The target was small ribosomal subunit protein bS16 from Francisella philomiragia subsp. philomiragia, a component of the bacterial ribosome. The site lay mostly on helices toward its C-terminus, where charged side chains sit alongside hydrophobic ones.

Target sequence: MVVIRMARGGAKKRPFYRIVVADKRSPRDGRFIEKLGFFNPLAKGGEERLKLDVAKAEAWLAKGAQPSDRVASLIKEAKKVA

The binder was an antibody Fv, numbered here sequentially along each chain.

Starting design: VH: QVQLQESGPGLVKPSETLSLTCTVSGFSVDHDLLHWVRQAPGKGLEWLGVISPGGITNYNTPFTSRLTISVDTSKNQFSLKLSSVTAADTAVYYCARFEYIEFSHWGQGTLVTVSS VL: EIVLTQSPDFQSVTPKEKVTITCRASQSVYMFFHWYQQKPDQSPKLLIKHATTLASGIPSRFSGSGSGTDFTLTINSLEAEDAATYYCQQDWNSRDTFGQGTKLEIK

The predicted pose of the binder on its target:
């Protein structure tokens, strides 16, 4: 039951998401196994929108980790620009 | 409501450049991966390439020397240029945003014929 | 390049029968794999996303299964309107690919 999901962070008006590997049974704001990167939907100027360790993500996918639909889209985006 | 619409000449002469534009409404062209796909008459779907937010492109291998995909954010459009065309480039050309979470959006397609 | 090979290329089937279409990827695409339906003179339509998830508005007689390299589209009770060409697609790597298509006709 390992998932790859977004964990909300950032300021109240400026959401920022960490992309994390977690046990599905863990609380959504609880402990996670590994951090894979971040997604900043409000990135502007020189700010980085998406940073994702694709090699680590692939390793977890090979072990059967299940990404959320939103994380799957971000993995796809990261791979298209690599 | 999201819409994509292809436009451009329906007839292009051999050796010239095929040029198409996709006009996008309902979302901004700099927010999603945007694709071009074509389908020769009676044939299957052929992926041509993609442009990402921020303007990074990736092209299908046979097209890397002939294909340019670009974006014009002021007009909310993205475009395709395919140089040195032959009859083999005759196809219906689609612009698309593949699956965006729960939906995929394709244009209606435009036939481009390469003929003398 | 990740090559997707569909089977069969063509199938003529009777209404109400179960139909299966397979697609094999030349390397693992994990769950980054999708099915499309295309009717004559229409744009492709998403049926199944991420191998198993039914797209919005698609009838429940359609289902998808598989992961990694071997994928199956199933139509449990074929309807006349299901006559179409079906394509698999992967978007795991930096370049998308489609399968060659499976044309489905009703007897």
């Amino acid at each position: 039951m390992v998932v790859i999901r977004m964990a909300r962070g950032g300021a109240k008006k400026r959401p920022f998401y960490r992309i994390v590997v977690a046990d599905k049974r863990s609380p959504r704001d609880g402990r996670f196994i590994e951090k894979l990167g971040f997604f900043n939907p409000l990135a502007k100027g020189g700010e980085e929108r998406l940073k994702l360790d694709v090699a680590k993500a692939e390793a977890w996918l090979a072990k059967g980790a299940q990404p959320s639909d939103r994380v799957a889209s971000l993995i796809k985006e990261a791979k298209k620009v690599a | 409501q999201v819409q994509l619409q292809e436009s451009g000449p329906g007839l292009v002469k051999p050796s010239e450049t095929l040029s198409l534009t996709c006009t996008v409404s309902g979302f901004s062209v700099d927010h999603d991966l945007l694709h071009w796909v074509r389908q020769a008459p009676g044939k299957g779907l052929e992926w041509l390439g993609v442009i990402s937010p921020g303007g990074i492109t990736n092209y299908n291998t046979p097209f890397t020397s002939r294909l340019t995909i670009s974006v014009d954010t002021s007009k909310n459009q993205f475009s395709l240029k395919l140089s040195s065309v032959t009859a083999a480039d005759t196809a219906v050309y689609y612009c698309a945003r593949f699956e965006y979470i729960e939906f995929s959006h394709w244009g209606q397609g435009t036939l481009v014929t390469v003929s003398s | 390049e990740i090559v997707l090979t569909q089977s069969p290329d063509f199938q003529s089937v009777t209404p109400k029968e179960k139909v299966t279409i397979t697609c094999r990827a030349s390397q693992s695409v994990y769950m980054f794999f999708h099915w499309y339906q295309q009717k004559p003179d229409q744009s492709p339509k998403l049926l199944i996303k991420h191998a198993t998830t039914l797209a919005s508005g698609i009838p429940s007689r359609f289902s998808g299964s598989g992961s990694g390299t071997d994928f199956t589209l199933t139509i449990n009770s074929l309807e006349a309107e299901d006559a179409a060409t079906y394509y698999c697609q992967q978007d795991w790597n930096s370049r998308d690919t489609f399968g060659q298509g499976t044309k489905l006709e009703i007897k």

All the structures and outcomes that follow were computed, and none was measured in an experiment.

In the starting model, light Tyr30, Phe32 and Trp92 gathered around target Leu61. Light Lys49 and His50 met target Asp69, while light Asp91 and Asp96 paired with target Lys76 and Lys80. Heavy Leu33 and Ile56 rested against the end of the target's last helix.

Carrying heavy Leu33→Phe/light Ser94→Asn, the binder was predicted to attach less firmly than the starting design. Leu33, in CDR-H1, had lain against target Lys76, Glu77 and Lys80, while Ser94, in CDR-L3, had only grazed target Lys79 and Lys80. The variant could not be placed reliably on the target. A bulky ring may have crowded the helix, but the effects of the two mutations could not be separated.

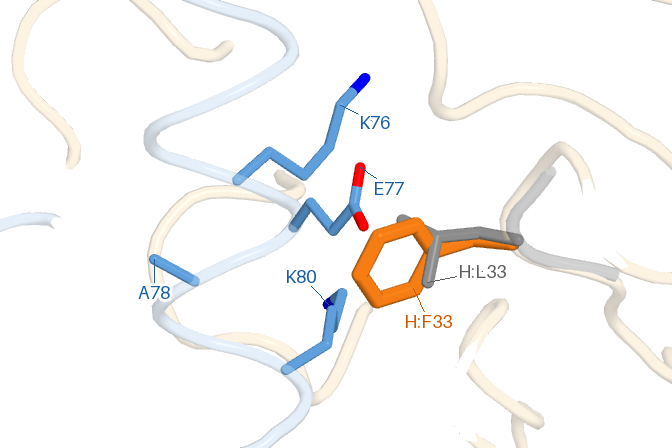
Heavy Leu33→Phe is overlaid on the earlier pose near target Lys76, Glu77 and Lys80, with the old side chain gray, the new one orange and target residues blue. In every panel, a dashed line is a polar contact in that particular model; the description keeps to bonds found in a majority of the models.

The next mutation was light Tyr30→Arg, and its predicted effect was a looser hold. This CDR-L1 tyrosine had hydrogen-bonded to target Glu58 and leaned on Glu58, Leu61 and Ala62. Arginine could in principle pair with the glutamate, but no dependable pose emerged. Its charge probably did not make up for the loss of a flat ring over the neighboring hydrophobic surface.

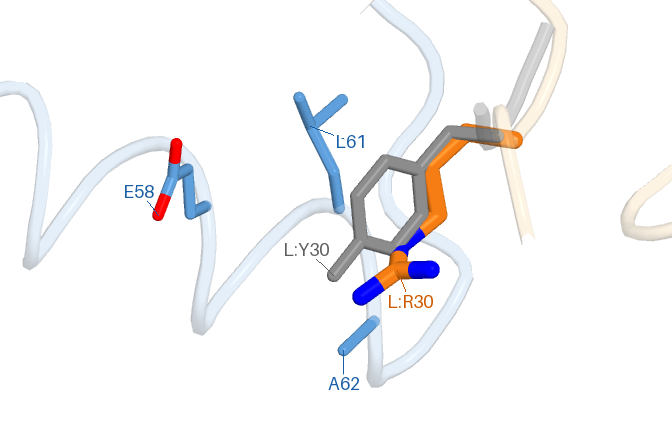
Light Tyr30→Arg is shown beside target Glu58, Leu61 and Ala62.

Judged against the starting design, still the best so far, heavy Pro53→Met/light Tyr30→Lys diminished predicted binding. Pro53, in CDR-H2, had been just within reach of target Arg49 and Glu77, and the variant's contacts were too uncertain to read. The result fit the idea that a flexible, positive side chain is a poor substitute for light Tyr30, although the methionine may also have contributed.

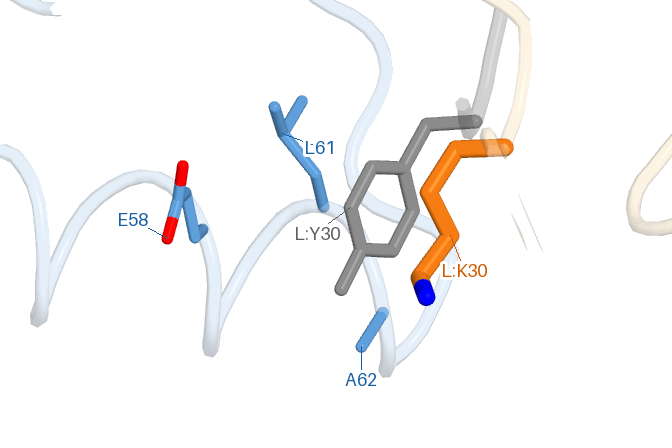
Light Tyr30→Lys is shown with target Glu58, Leu61 and Ala62.

The light Asn93→Ser variant far outperformed the starting design in computed binding. Both residues at this CDR-L3 position made a backbone hydrogen bond to target Lys80, so the local contact did not explain the gain. Elsewhere, heavy Phe98 picked up a backbone hydrogen bond to target Lys76, suggesting that the smaller side chain let the Fv settle a little differently. Ser93 was carried forward.

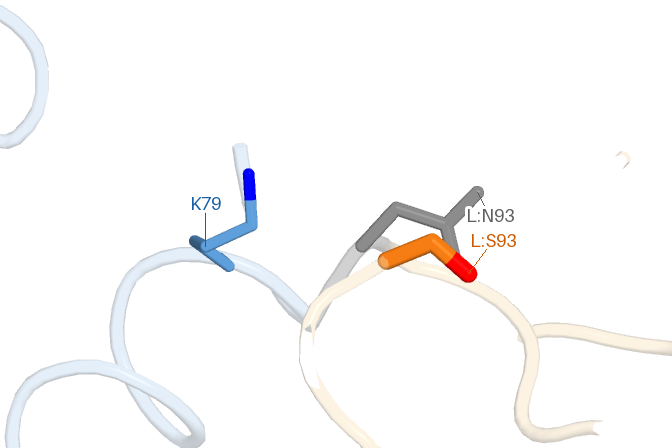
Light Asn93→Ser appears next to target Lys79.

With light Trp92→Ser, the binder was expected to attach far less firmly than the best design so far. The CDR-L3 tryptophan had spanned target Glu58, Leu61, Ile75 and Lys79, bridging two helical stretches. Serine is much too small to cover that surface, which may be why the model found no convincing arrangement for the complex.

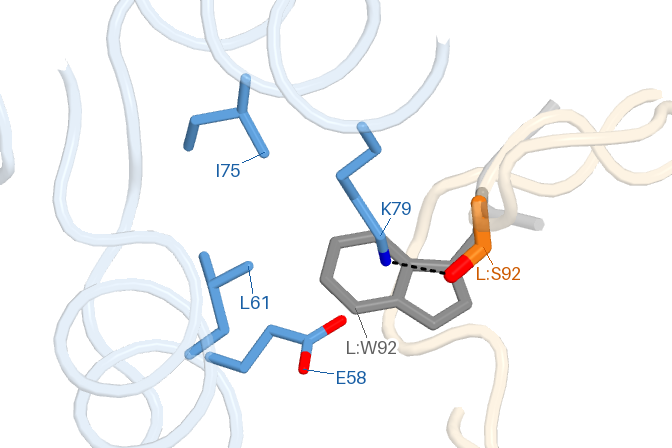
Light Trp92→Ser is drawn among target Glu58, Leu61, Ile75 and Lys79.

Next came heavy Leu33→Ile/Ser52→Ala, and the modelled hold was much looser. Where leucine had reached target Lys76, Glu77 and Lys80, isoleucine kept only Glu77. Position 52, in CDR-H2, merely brushed target Val81 either way. Heavy Tyr100 gained contact with target Ser73, and light Trp92 a backbone hydrogen bond to target Lys79, but these did not compensate. Lost packing at position 33 was a plausible cause, though neither mutation was tried alone.

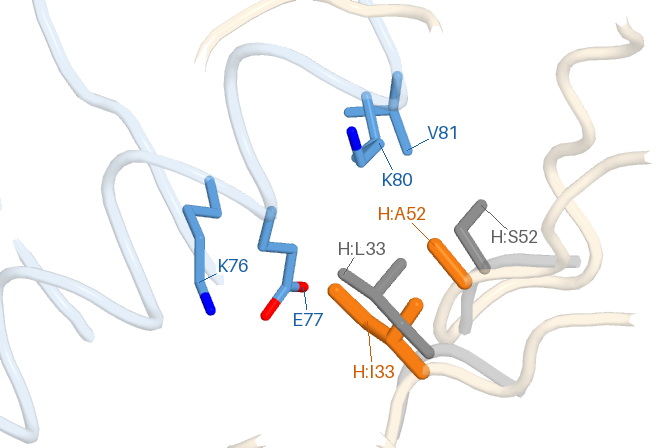
Heavy Leu33→Ile/Ser52→Ala is shown with target Lys76, Glu77, Lys80 and Val81.

Compared with the best design so far, heavy Glu99→Asp/light Arg95→Lys improved predicted binding. Both mutations preserved charge while trimming a side chain at the fringe of the interface. In CDR-H3, Glu99 had skimmed target Ser73, and Asp99 skimmed Lys76 as well. In CDR-L3, position 95 stayed in marginal contact with target Lys80, while its neighbor Ser94 gained a backbone hydrogen bond to that lysine. The loops may have fitted more closely, but neither mutation could take the credit alone. Both were kept, joining light Ser93.

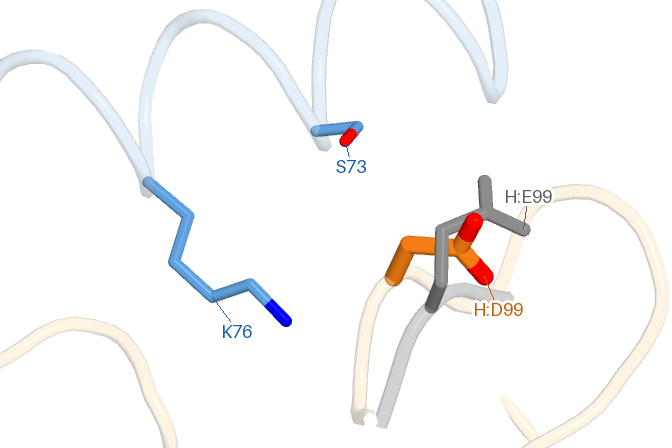
Heavy Glu99→Asp is shown near target Ser73 and Lys76.

The heavy Ile101→Val variant roughly paralleled the best design so far in modelled binding. Either side chain at this CDR-H3 position sat against target Asp69 and Arg70, so isoleucine's extra carbon apparently added little. Ile101 stayed.

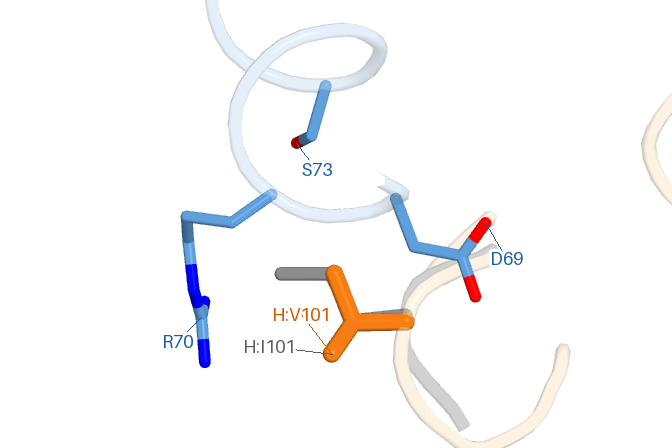
Heavy Ile101→Val appears with target Asp69, Arg70 and Ser73.

Carrying heavy Ile56→Val, the binder was predicted to attach about as firmly as before. This CDR-H2 residue made a hydrophobic contact with target Val81, and the smaller branched side chain preserved it. With no clear gain, Ile56 was retained.

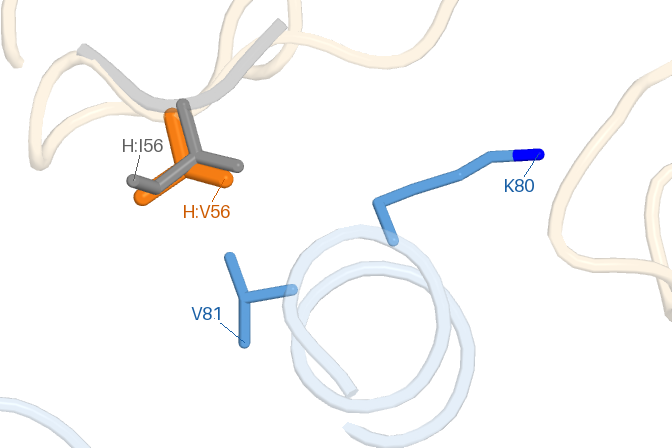
Heavy Ile56→Val is drawn beside target Lys80 and Val81.

Another variant combined light Lys49→His/His50→Glu, and its computed hold was far looser. Framework Lys49 had formed a salt bridge with target Asp69, and His50, in CDR-L2, had hydrogen-bonded to the same residue. The variant had no trustworthy pose, but chemistry suggested a reason: together, the mutations removed a positive partner for the aspartate and put a negative charge beside it.

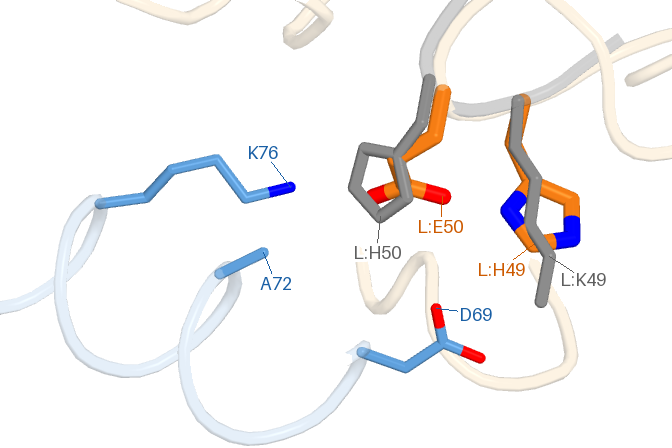
Light Lys49→His/His50→Glu is shown with target Asp69, Ala72 and Lys76.

Set against the best design so far, light Trp92→Phe greatly diminished predicted binding. Phenylalanine still touched target Glu58 and made a backbone hydrogen bond to Lys79, but it lost tryptophan's packing against Leu61 and Lys79. Light Tyr30 also lost its hydrogen bond and packing with target Glu58. Being aromatic was apparently not enough, and the larger ring may have both covered the target and supported the tyrosine.

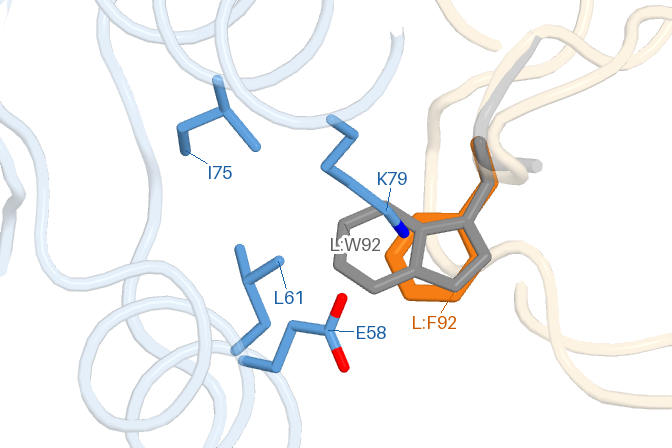
Light Trp92→Phe appears among target Glu58, Leu61, Ile75 and Lys79.

The light Phe32→Ile variant fell far short of the best design so far in computed binding. The CDR-L1 phenylalanine had covered a hydrophobic patch formed by target Leu61, Ala72 and Ile75. Isoleucine is hydrophobic too, yet the variant's placement was uncertain. A shorter, branched side chain probably could not fill the space as the ring had.

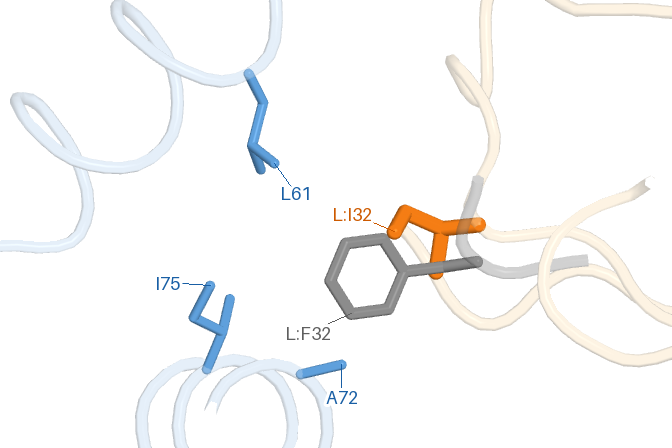
Light Phe32→Ile is overlaid on the earlier pose beside target Leu61, Ala72 and Ile75.

With light Trp92→Leu, the binder was expected to attach much less firmly. Leucine made only glancing contact with target Glu58 and Lys79 and no longer reached Leu61. The pose shifted, light Tyr30 came away from target Glu58, and light Ser94 lost its backbone hydrogen bond to target Lys80. Taken with the serine and phenylalanine variants, this suggested that position 92 needed the full breadth of tryptophan's double ring.

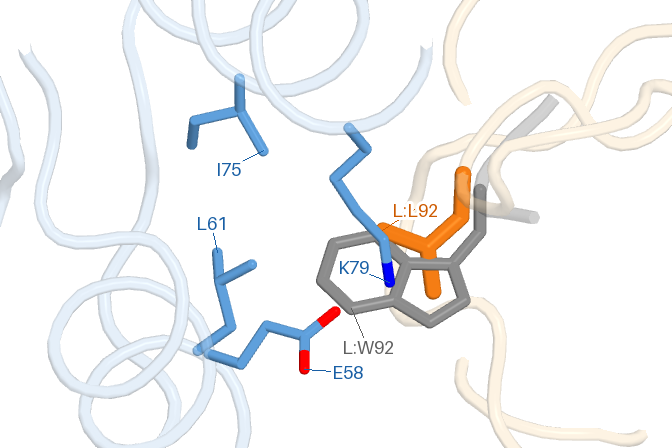
Light Trp92→Leu is shown with target Glu58, Leu61, Ile75 and Lys79.

For heavy Leu33→Asn, the predicted effect was a much looser hold. Leucine had nestled against target Lys76, Glu77 and Lys80, whereas the asparagine variant gave no reliable pose. The two side chains are similar in size, which pointed to polarity as the problem. Lysine and glutamate carry their charges at the ends of hydrocarbon stems, and those stems probably suited a nonpolar partner.

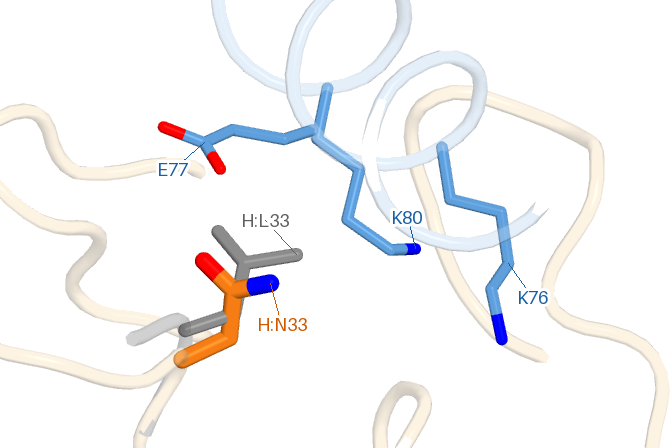
Heavy Leu33→Asn is drawn near target Lys76, Glu77 and Lys80.

Judged against the best design so far, light Ser94→Lys improved modelled binding. The lysine kept the backbone hydrogen bond to target Lys80, lay along target Lys79 and added a hydrogen bond to the backbone of target Ala82. Another lysine might seem a poor match for this positive stretch, but its length probably let the stem pack while the tip reached the end of the target chain. The mutation was kept.

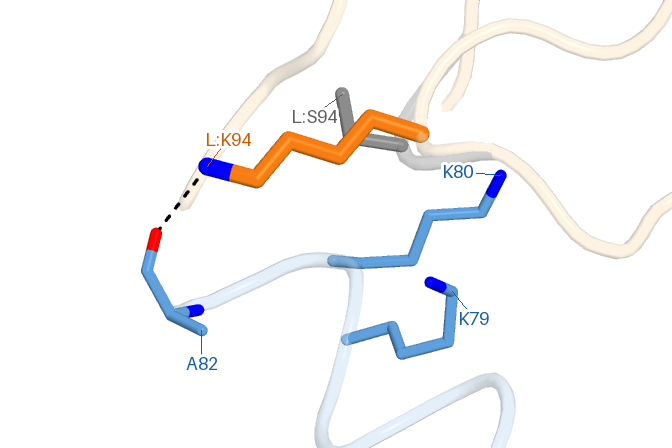
Light Ser94→Lys appears with target Lys79, Lys80 and Ala82.

That variant was the best design overall. It combined heavy Glu99→Asp with light Asn93→Ser/Ser94→Lys/Arg95→Lys, had a confidently modelled interface, and was predicted to bind far better than the starting design.

Final design: VH: QVQLQESGPGLVKPSETLSLTCTVSGFSVDHDLLHWVRQAPGKGLEWLGVISPGGITNYNTPFTSRLTISVDTSKNQFSLKLSSVTAADTAVYYCARFDYIEFSHWGQGTLVTVSS VL: EIVLTQSPDFQSVTPKEKVTITCRASQSVYMFFHWYQQKPDQSPKLLIKHATTLASGIPSRFSGSGSGTDFTLTINSLEAEDAATYYCQQDWSKKDTFGQGTKLEIK

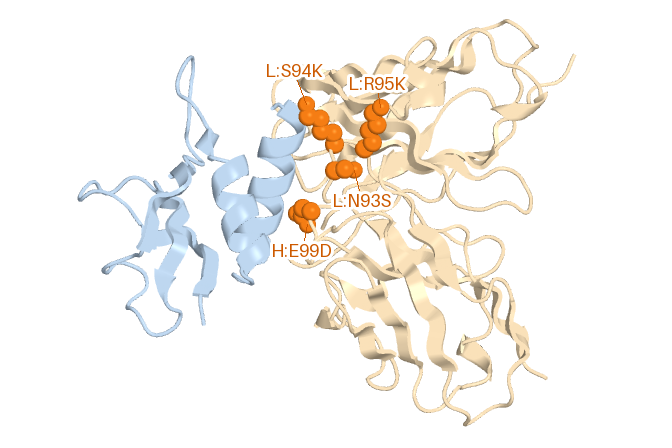
The whole final complex is shown with the target pale blue, the binder pale orange and the side chains that differ from the start as orange spheres.

Against this target, the predictions favored an aromatic cluster around target Leu61: tyrosine at light 30, phenylalanine at light 32 and tryptophan at light 92. They also favored leucine at heavy 33, against the stems of target Lys76, Glu77 and Lys80, and the lysine and histidine at light 49 and 50 facing target Asp69. Light Asp91 and Asp96 supplied salt bridges to target Lys76 and Lys80, though neither was varied.

The predicted gains came around that core, from a small serine at light 93, a long lysine at light 94, and heavy Asp99 together with light Lys95. Heavy 56 and 101 each accepted isoleucine or valine. By these predictions, a design should avoid shrinking the aromatics or trading them for charges, making heavy 33 polar, and swapping the partners of target Asp69 for a more acidic pair. Reshaping heavy 33 also looked risky, although that was seen only alongside other mutations.